# Designing a minibinder against pyrrolidone-carboxylate peptidase

The target was pyrrolidone-carboxylate peptidase from Notoacmeibacter.

Target sequence: MRDRDRPARILVTGFPAFPGAPDNPTEWLMGALAGWRPAGADLATAVLPVDFIAAPSVLEAIGADYQPDIAIHFGLALAAKGFRLERLAKNRCYSSTPDNRGEVRSDDPIVAGASDCVATLPLDMIAERLALADLPVEWSDDAGGYLCNHVMFHALSDRVAKDYSPAMAGFVHVPLLERMRGEGQGDCVTLTESQLLPGAQIVIGSALTAYRSESPEKG

Starting binder sequence: MLVIEVPESQYGDKPVFEIFVRDRGRLILFVQVYSRPAKDDPDKKIYIIDIYGLGGGKPKYARLVFEDEEEAEKAKEKILEEILKL

A model of the two together, with the target as the first chain:
């Protein structure tokens, strides 16, 4: 046991607005988290481009520079009923919605021949702690075919060359903030800022707890 | 040695301008300039410049939003001018 005295490095990401979603709660969330860190850990926040080509490159650059021990990616899902804990990143892209560069995808693999990837966040602990805080939580095995799944896959797959290697990584979808609700979104579940920020802090804190429990003796 | 890449525009009648700046192979700056319909009026465009600062230990992000295309173009040209001084 040697590395417990060195602060864990936690990378947390979100996305800006994209076509079909003029506001993104995860961009707000990155700003709200920017002055905060769990005790004894360092935290970096980032917004990733909504761009099938640029997002993996930007994520790689951030990871290589920061060298996170824990990587937690947040994104908007309009259909989410709470903090949606994604179990699986599928090796596929399919989207009729263009990214911010104008690209669409026609159900292609992200890496030819690669397997789908399982999240390595402590999702059971996260779900339990969110429920104890009276925050809505749901499970998912399908992060979609757009940028959220794309980032999750790149973060997890051993078939993607990375100059960084977090001990755990995964993706959490969130619904809109109530103030971001627009026309045609009356049926969407929303969160308040006083739900989203503490919920994200629970996600981060739970991952840190699991990381400290799994910390190897020094290397 | 910095390498500045400006790939060709890819999206039909919606011009997209991108700048990748690499320092010894590592991406240290990404800028994307594009437009989209305004939230409150789909017949109007807004113009967006997203700036991703990388390689300084922790990433930085800024978004500039313009309703006026000429102001967005001036900001884009100013940003490129500053990049060329690197």
């Amino acid at each position: 046991m040697r590395d417990r005295d060195r602060p864990a490095r936690i990378l947390v990401t979100g996305f800006p607005a994209f076509p079909g979603a003029p506001d993104n709660p995860t961009e707000w969330l990155m700003g709200a988290l920017a002055g905060w860190r769990p005790a004894g850990a360092d935290l970096a926040t980032a917004v990733l481009p909504v761009d099938f080509i640029a997002a993996p490159s930007v994520l790689e650059a951030i990871g290589a520079d920061y060298q996170p021990d824990i990587a937690i990616h947040f994104g908007l899902a309009l259909a989410a009923k709470g903090f949606r804990l994604e179990r699986l990143a599928k090796n596929r892209c399919y989207s009729s919605t263009p990214d911010n560069r104008g690209e669409v995808r026609s159900d292609d693999p992200i890496v030819a021949g690669a397997s789908d990837c399982v999240a390595t966040l402590p999702l059971d602990m996260i779900a339990e702690r969110l429920a104890l805080a009276d925050l809505p939580v749901e499970w998912s095995d399908d992060a979609g075919g757009y940028l959220c799944n794309h980032v999750m896959f790149h973060a997890l797959s051993d078939r993607v060359a990375k100059d960084y290697s977090p001990a755990m990584a995964g993706f959490v979808h969130v619904p809109l903030l109530e103030r971001m609700r627009g026309e045609g979104q009356g049926d969407c579940v929303t969160l308040t800022e006083s739900q989203l920020l503490p919920g994200a802090q629970i996600v981060i804190g739970s991952a840190l707890t699991a990381y400290r429990s799994e910390s190897p003796e020094k290397g | 040695m910095l390498v500045i890449e400006v790939p060709e525009s890819q999206y039909g009648d919606k011009p997209v301008f991108e700048i990748f700046v690499r320092d010894r192979g590592r991406l240290i700056l990404f800028v994307q300039v594009y437009s989209r319909p305004a939230k409150d009026d789909p017949d109007k465009k807004i113009y967006i410049i997203d700036i991703y600062g990388l390689g300084g230990g922790k990433p930085k992000y800024a978004r500039l939003v313009f309703e006026d295309e000429e102001e967005a173009e001036k900001a884009k040209e100013k940003i490129l001018e500053e990049i060329l001084k690197l």

Every statement about binding was inferred from predicted structures, and nothing was measured.

## Flanks of the binder's sheet

Step 1 replaced R with A at position 36 and P with E at position 59. The predicted change in binding was a large decrease. In the starting design, binder R36, on strand 3, had hydrogen-bonded to the backbone of target A17 and lain against A17 and F18. Binder P59, in a loop, had rested on target A46 and I62. The variant could not be placed reliably on the target. Shortening one side chain and putting a charge against a nonpolar patch could each have hurt. The starting design remained the reference, the best design so far.

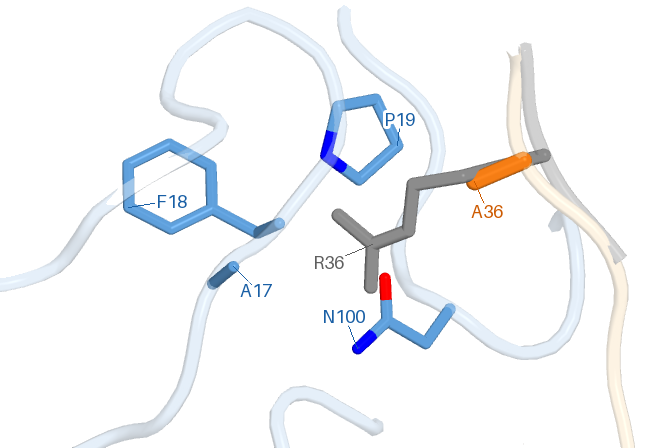
R to A at binder position 36, laid onto the earlier pose near target A17, F18 and P19, with the old side chain gray, the new one orange and target residues blue. The close-ups each come from a single predicted structure, whose polar contacts are dashed; the discussion ignores those that don't recur across predictions.

Step 2 changed K to H at position 58 and L to K at position 84. The effect on predicted binding, judged against the reference, was an improvement. Binder K58 had formed a salt bridge with target D42 and a hydrogen bond to the backbone of L43, but had also sat near the positive R37. H58 hydrogen-bonded to D42 and kept the packing on A44 and Y66, so a mostly neutral ring may have relieved repulsion. Position 84, in the binder's helix, made no lasting contact in either form, though a contribution could not be excluded. Binder Q32 also gained a hydrogen bond to target N100, while binder L27 and F30 lost some packing. Both replacements entered the reference.

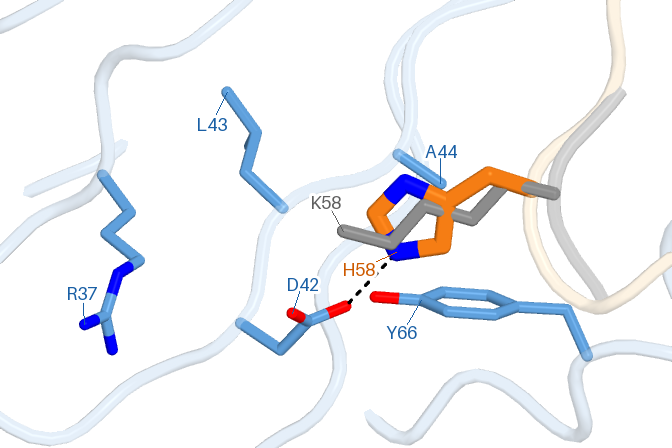
K to H at binder position 58, with target R37, D42, A44 and Y66.

## The face of the target helix

Step 3 changed F to L at position 30 and R to E at position 63. Given these replacements, the variant was expected to fall far short of the reference in binding. Binder F30, on strand 3, had covered target A54 and V58, and binder R63, on strand 5, had touched target P16. No dependable model of the complex emerged. Leucine offers less surface than an aromatic ring, and glutamate is shorter than arginine and opposite in charge, so either could have been responsible.

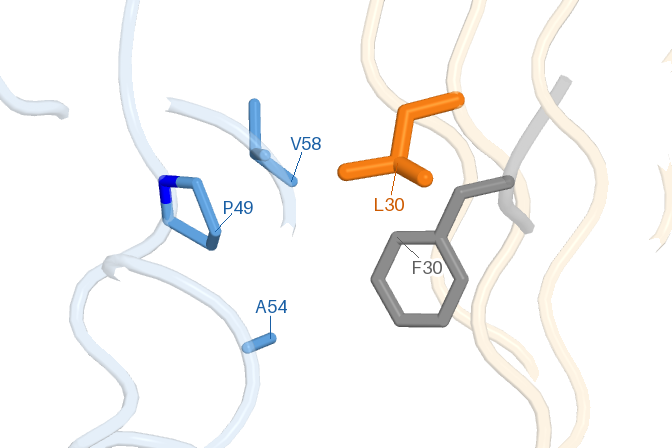
F to L at binder position 30, with target P49, A54 and V58.

Step 4 replaced L with S at position 54 and H with L at position 58. Predicted binding showed a large decrease. Binder L54 had reached from a loop onto target V58, A61 and I62, a nonpolar surface that small, polar serine would cover poorly. Leucine at binder position 58 could not reproduce the histidine's hydrogen bond to target D42. The variant's position on the target was too uncertain to tell which loss mattered more.

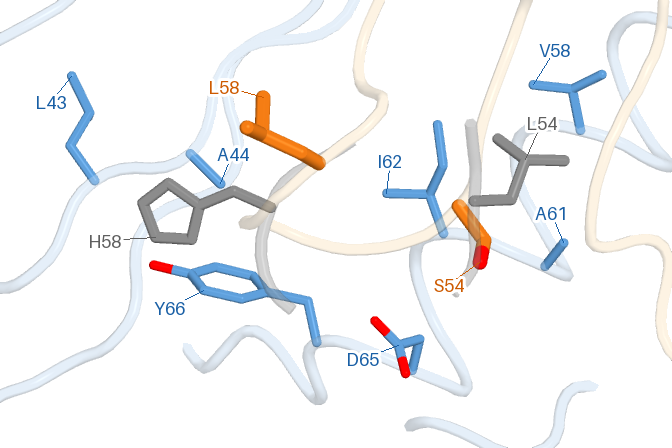
L to S at binder position 54 and H to L at position 58, with target A44, V58, A61, I62 and Y66.

Step 5 changed G to H at position 12 and L to I at position 27. Relative to the reference, the modelled effect on binding was a large reduction. Binder G12, in a loop, had brushed target R101, G102 and E103, whereas H12 made no consistent contact. On strand 3, binder L27 had packed against target A61, but I27 only grazed S57 and A61. The hydrogen bond from binder Q32 to target N100 also disappeared. Isoleucine branches nearer the backbone and histidine restricts a loop more than glycine, but the modest contact changes did not fully explain so large a drop.

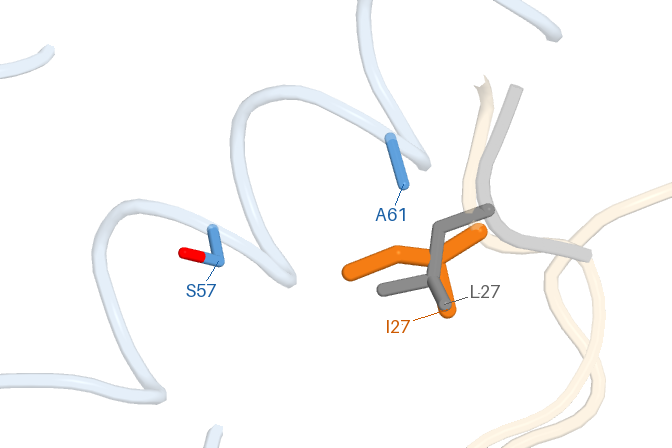
L to I at binder position 27, with target S57 and A61.

## Charged residues around the rim

Step 6 replaced D with Q at position 13 and E with R at position 18. The variant was expected to bind far less well than the reference. Binder E18, on strand 2, had formed a salt bridge with target R101, despite lying near the like-charged D51. Binder D13, in a loop, had been at the fringe of target R101 and G102. The variant yielded no trustworthy pose. Together the replacements removed two negative charges near R101 and added a positive one, which probably turned attraction into repulsion.

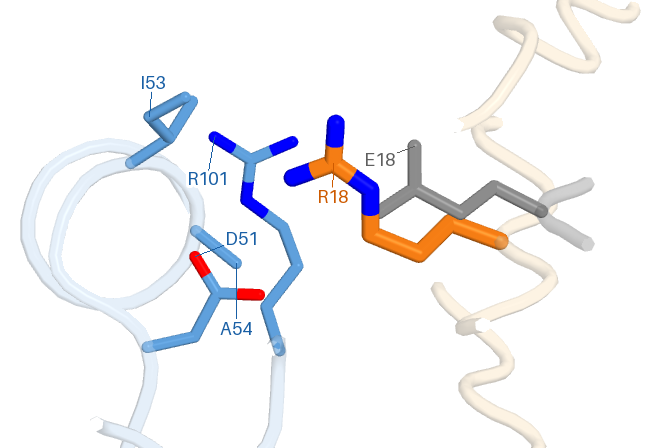
E to R at binder position 18, with target D51 and R101.

Step 7 changed only R to E at position 26. The computed change in binding was a large decrease. Binder R26, on strand 3, had made just glancing contact with target A64 and D65, yet with E26 the binder had no reliable placement. Repulsion from acidic target residues such as D65 was a plausible cause, since charges act beyond touching distance.

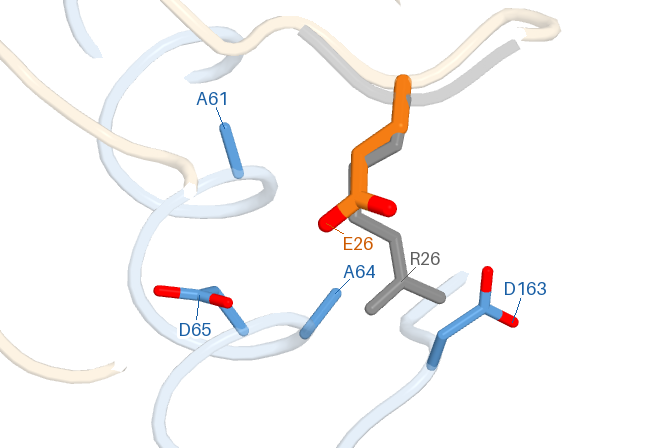
R to E at binder position 26, with target A64, D65 and D163.

## Loops and strands across the contact surface

Step 8 replaced G with P at position 57 and Y with Q at position 61. Against the reference, the predicted effect on binding was a reduction. The backbone of binder G57 had hydrogen-bonded to target D65. Proline has no backbone NH to donate, and P57 only skimmed D65 and Y66. On strand 5, binder Y61 had packed on target V47, while Q61 touched both A46 and V47 and hydrogen-bonded to the V47 backbone. Binder Y52 gained packing on target V58, but binder Y34 lost its hydrogen bond to target N100 and binder P59 left target A46. The gains apparently did not offset the losses.

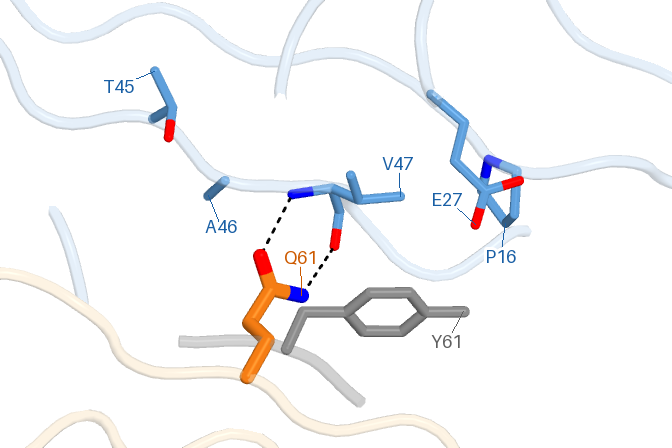
Y to Q at binder position 61, with target A46 and V47.

Step 9 changed R to I at position 36 and G to S's larger counterpart R at position 55. Given this pair, the variant was expected to fall short of the reference in binding. In the reference, binder R36 rested on target P19, and I36 did the same. Binder loop position 55 stayed at the edge of target D65, with no salt bridge from the new arginine. Binder L27 gained packing on target S57, and the backbone of binder G56 bonded to target D65. The contacts did not explain the decline.

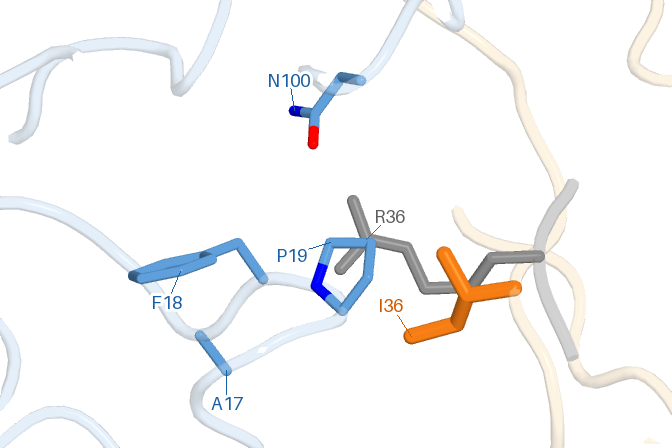
R to I at binder position 36, with target A17, F18 and P19.

Step 10 replaced E with D at position 18. The predicted change in binding was a decrease. Binder D18 kept the salt bridge with target R101 and still lay near D51. Elsewhere, binder Y11 gained contact with target G102, and binder L27 moved from target A61 to S57 and V58. Binder Q32 lost its bond to target N100, and binder R63 left target P16. Holding the salt bridge with a side chain one carbon shorter may have pulled the binder out of its better fit.

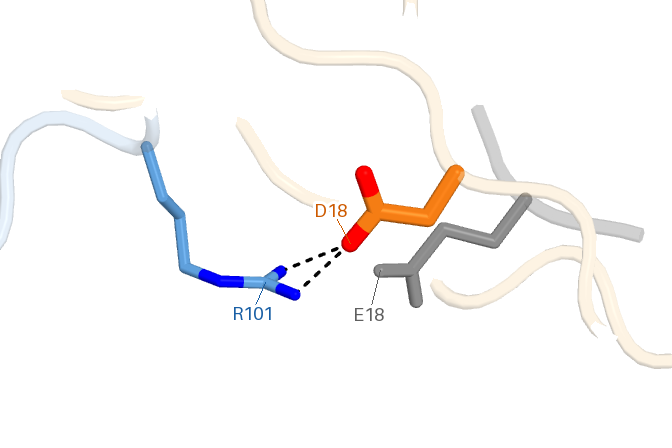
E to D at binder position 18, with target R101.

Step 11 changed R to L at position 26 and P to M at position 59. The effect on modelled binding, compared with the reference, was a large reduction. The binder shifted on the target. Its L26 lay against target Y66, and its M59 met target M30 and V47 in place of A46 and I62. Binder H58 and Y61 found new partners in target A34 and E27. However, binder K39 lost its packing on target P22 and its salt bridge with D23, and binder L54 left target V58. Losing either the arginine's charge or the proline's rigidity might have allowed the slide.

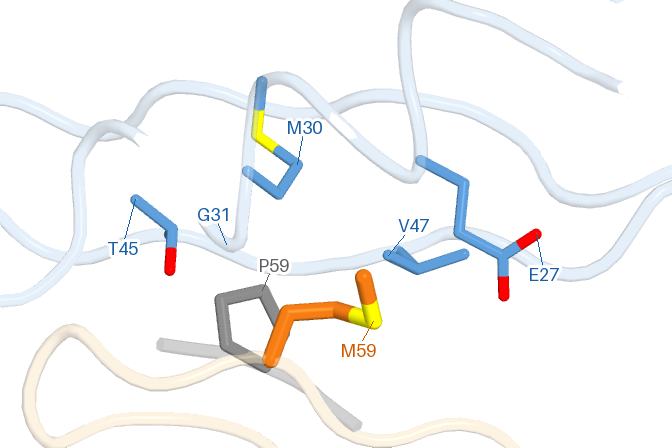
P to M at binder position 59, with the old binder laid onto the new pose, near target E27, M30 and V47.

## Strand 3 and the target surfaces it crosses

Step 12 replaced R with K at position 36. With this replacement, the variant was expected to bind less well than the reference. Binder R36 had packed on target P19, whereas K36 made only a faint contact with A17. The positive charge was preserved, which suggested that arginine had been useful for the surface it laid against the target.

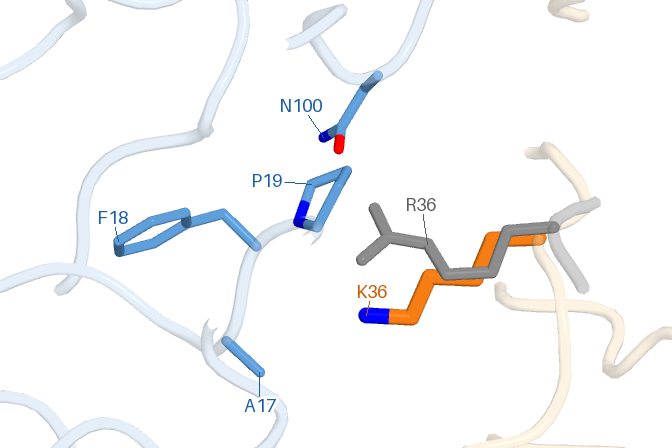
R to K at binder position 36, with target A17, F18 and P19.

Step 13 replaced R with M at position 36. Predicted binding showed an increase. Binder M36 kept the contact with target P19 and added one with F18. Methionine is flexible, unbranched and nonpolar, and its sulfur packs well against aromatic rings. This site therefore seemed to reward nonpolar reach. That reading also fitted lysine, with its charged tip, and the shorter alanine and isoleucine, although those two had been tested only alongside other replacements. M36 was carried into the reference.

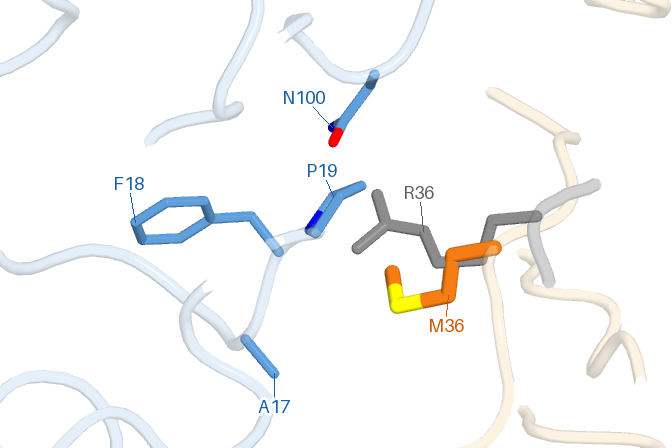
R to M at binder position 36, with target F18 and P19.

Step 14 changed K to Q at position 14 and Y to F at position 34. Judged against the reference, the computed effect on binding was a reduction. Binder Y34 had both packed on target N100 and hydrogen-bonded to it. F34, lacking the hydroxyl, kept only the packing. In the binder's loop, K14 had grazed target R101, and Q14 made no persistent contact. The missing hydrogen bond was the likelier cause, though it was not tested alone.

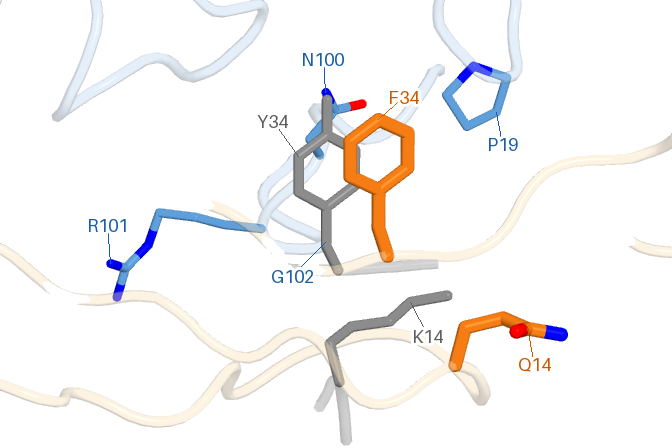
Y to F at binder position 34 and K to Q at position 14, with target N100, R101 and G102.

Step 15 changed F to Y at position 30 and G to S at position 55. Given these replacements, the variant was expected to surpass the reference in binding. Binder Y30 covered target A54 and V58 as phenylalanine had, and binder S55, like glycine, stayed at the margin of target D65. The backbone of neighboring binder G56 gained a hydrogen bond to D65. Serine may have settled the loop, but the same bond had appeared in step 9 without a net gain, so the contacts explained little. Both replacements were kept.

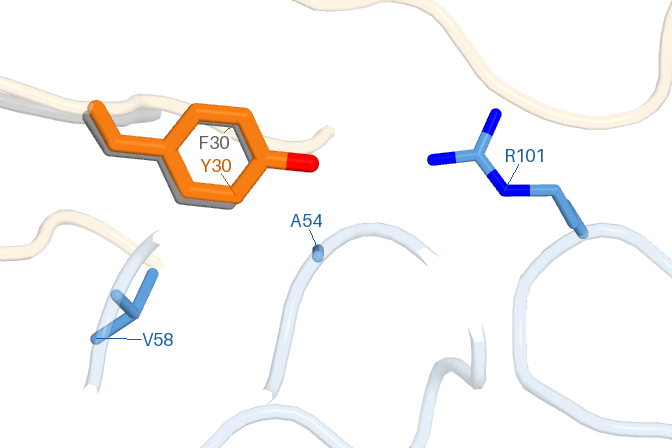
F to Y at binder position 30, with target A54, V58 and R101.

## The interface as a whole

The design from step 15 was the best overall, with a confidently modelled interface and far better predicted binding than the start. It carried Y30, M36, S55, H58 and K84.

Final binder sequence: MLVIEVPESQYGDKPVFEIFVRDRGRLILYVQVYSMPAKDDPDKKIYIIDIYGLSGGHPKYARLVFEDEEEAEKAKEKILEEIKKL

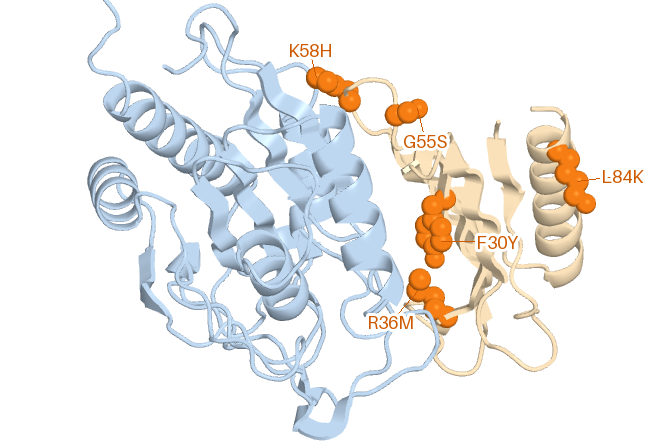
The final complex, with the target pale blue, the binder pale orange and side chains that differ from the start as orange spheres.

The predictions favored nonpolar cover for the target helix: leucines at binder positions 27 and 54 and an aromatic ring at 30, spread over target A54, V58, A61 and I62, with binder P59 on target A46 and I62. The clearest single gain came from methionine at binder position 36, against target F18 and P19.

Around that packing, they favored matched polar partners. Binder E18 paired with target R101, and binder K39 with target D23. Binder R26 formed a salt bridge with target D163 in the final model. Binder Q32 and Y34 hydrogen-bonded to target N100, binder H58 to target D42, and the backbone of binder G56 and G57 to target D65.

Tested alone, glutamate at binder position 26, aspartate at 18 and lysine at 36 were all disfavored. Less certainly, because the evidence came from paired replacements, the predictions argued against shrinking the side chains on the target helix, putting a positive charge at 18, removing the hydroxyl at 34, introducing proline at 57 or giving it up at 59.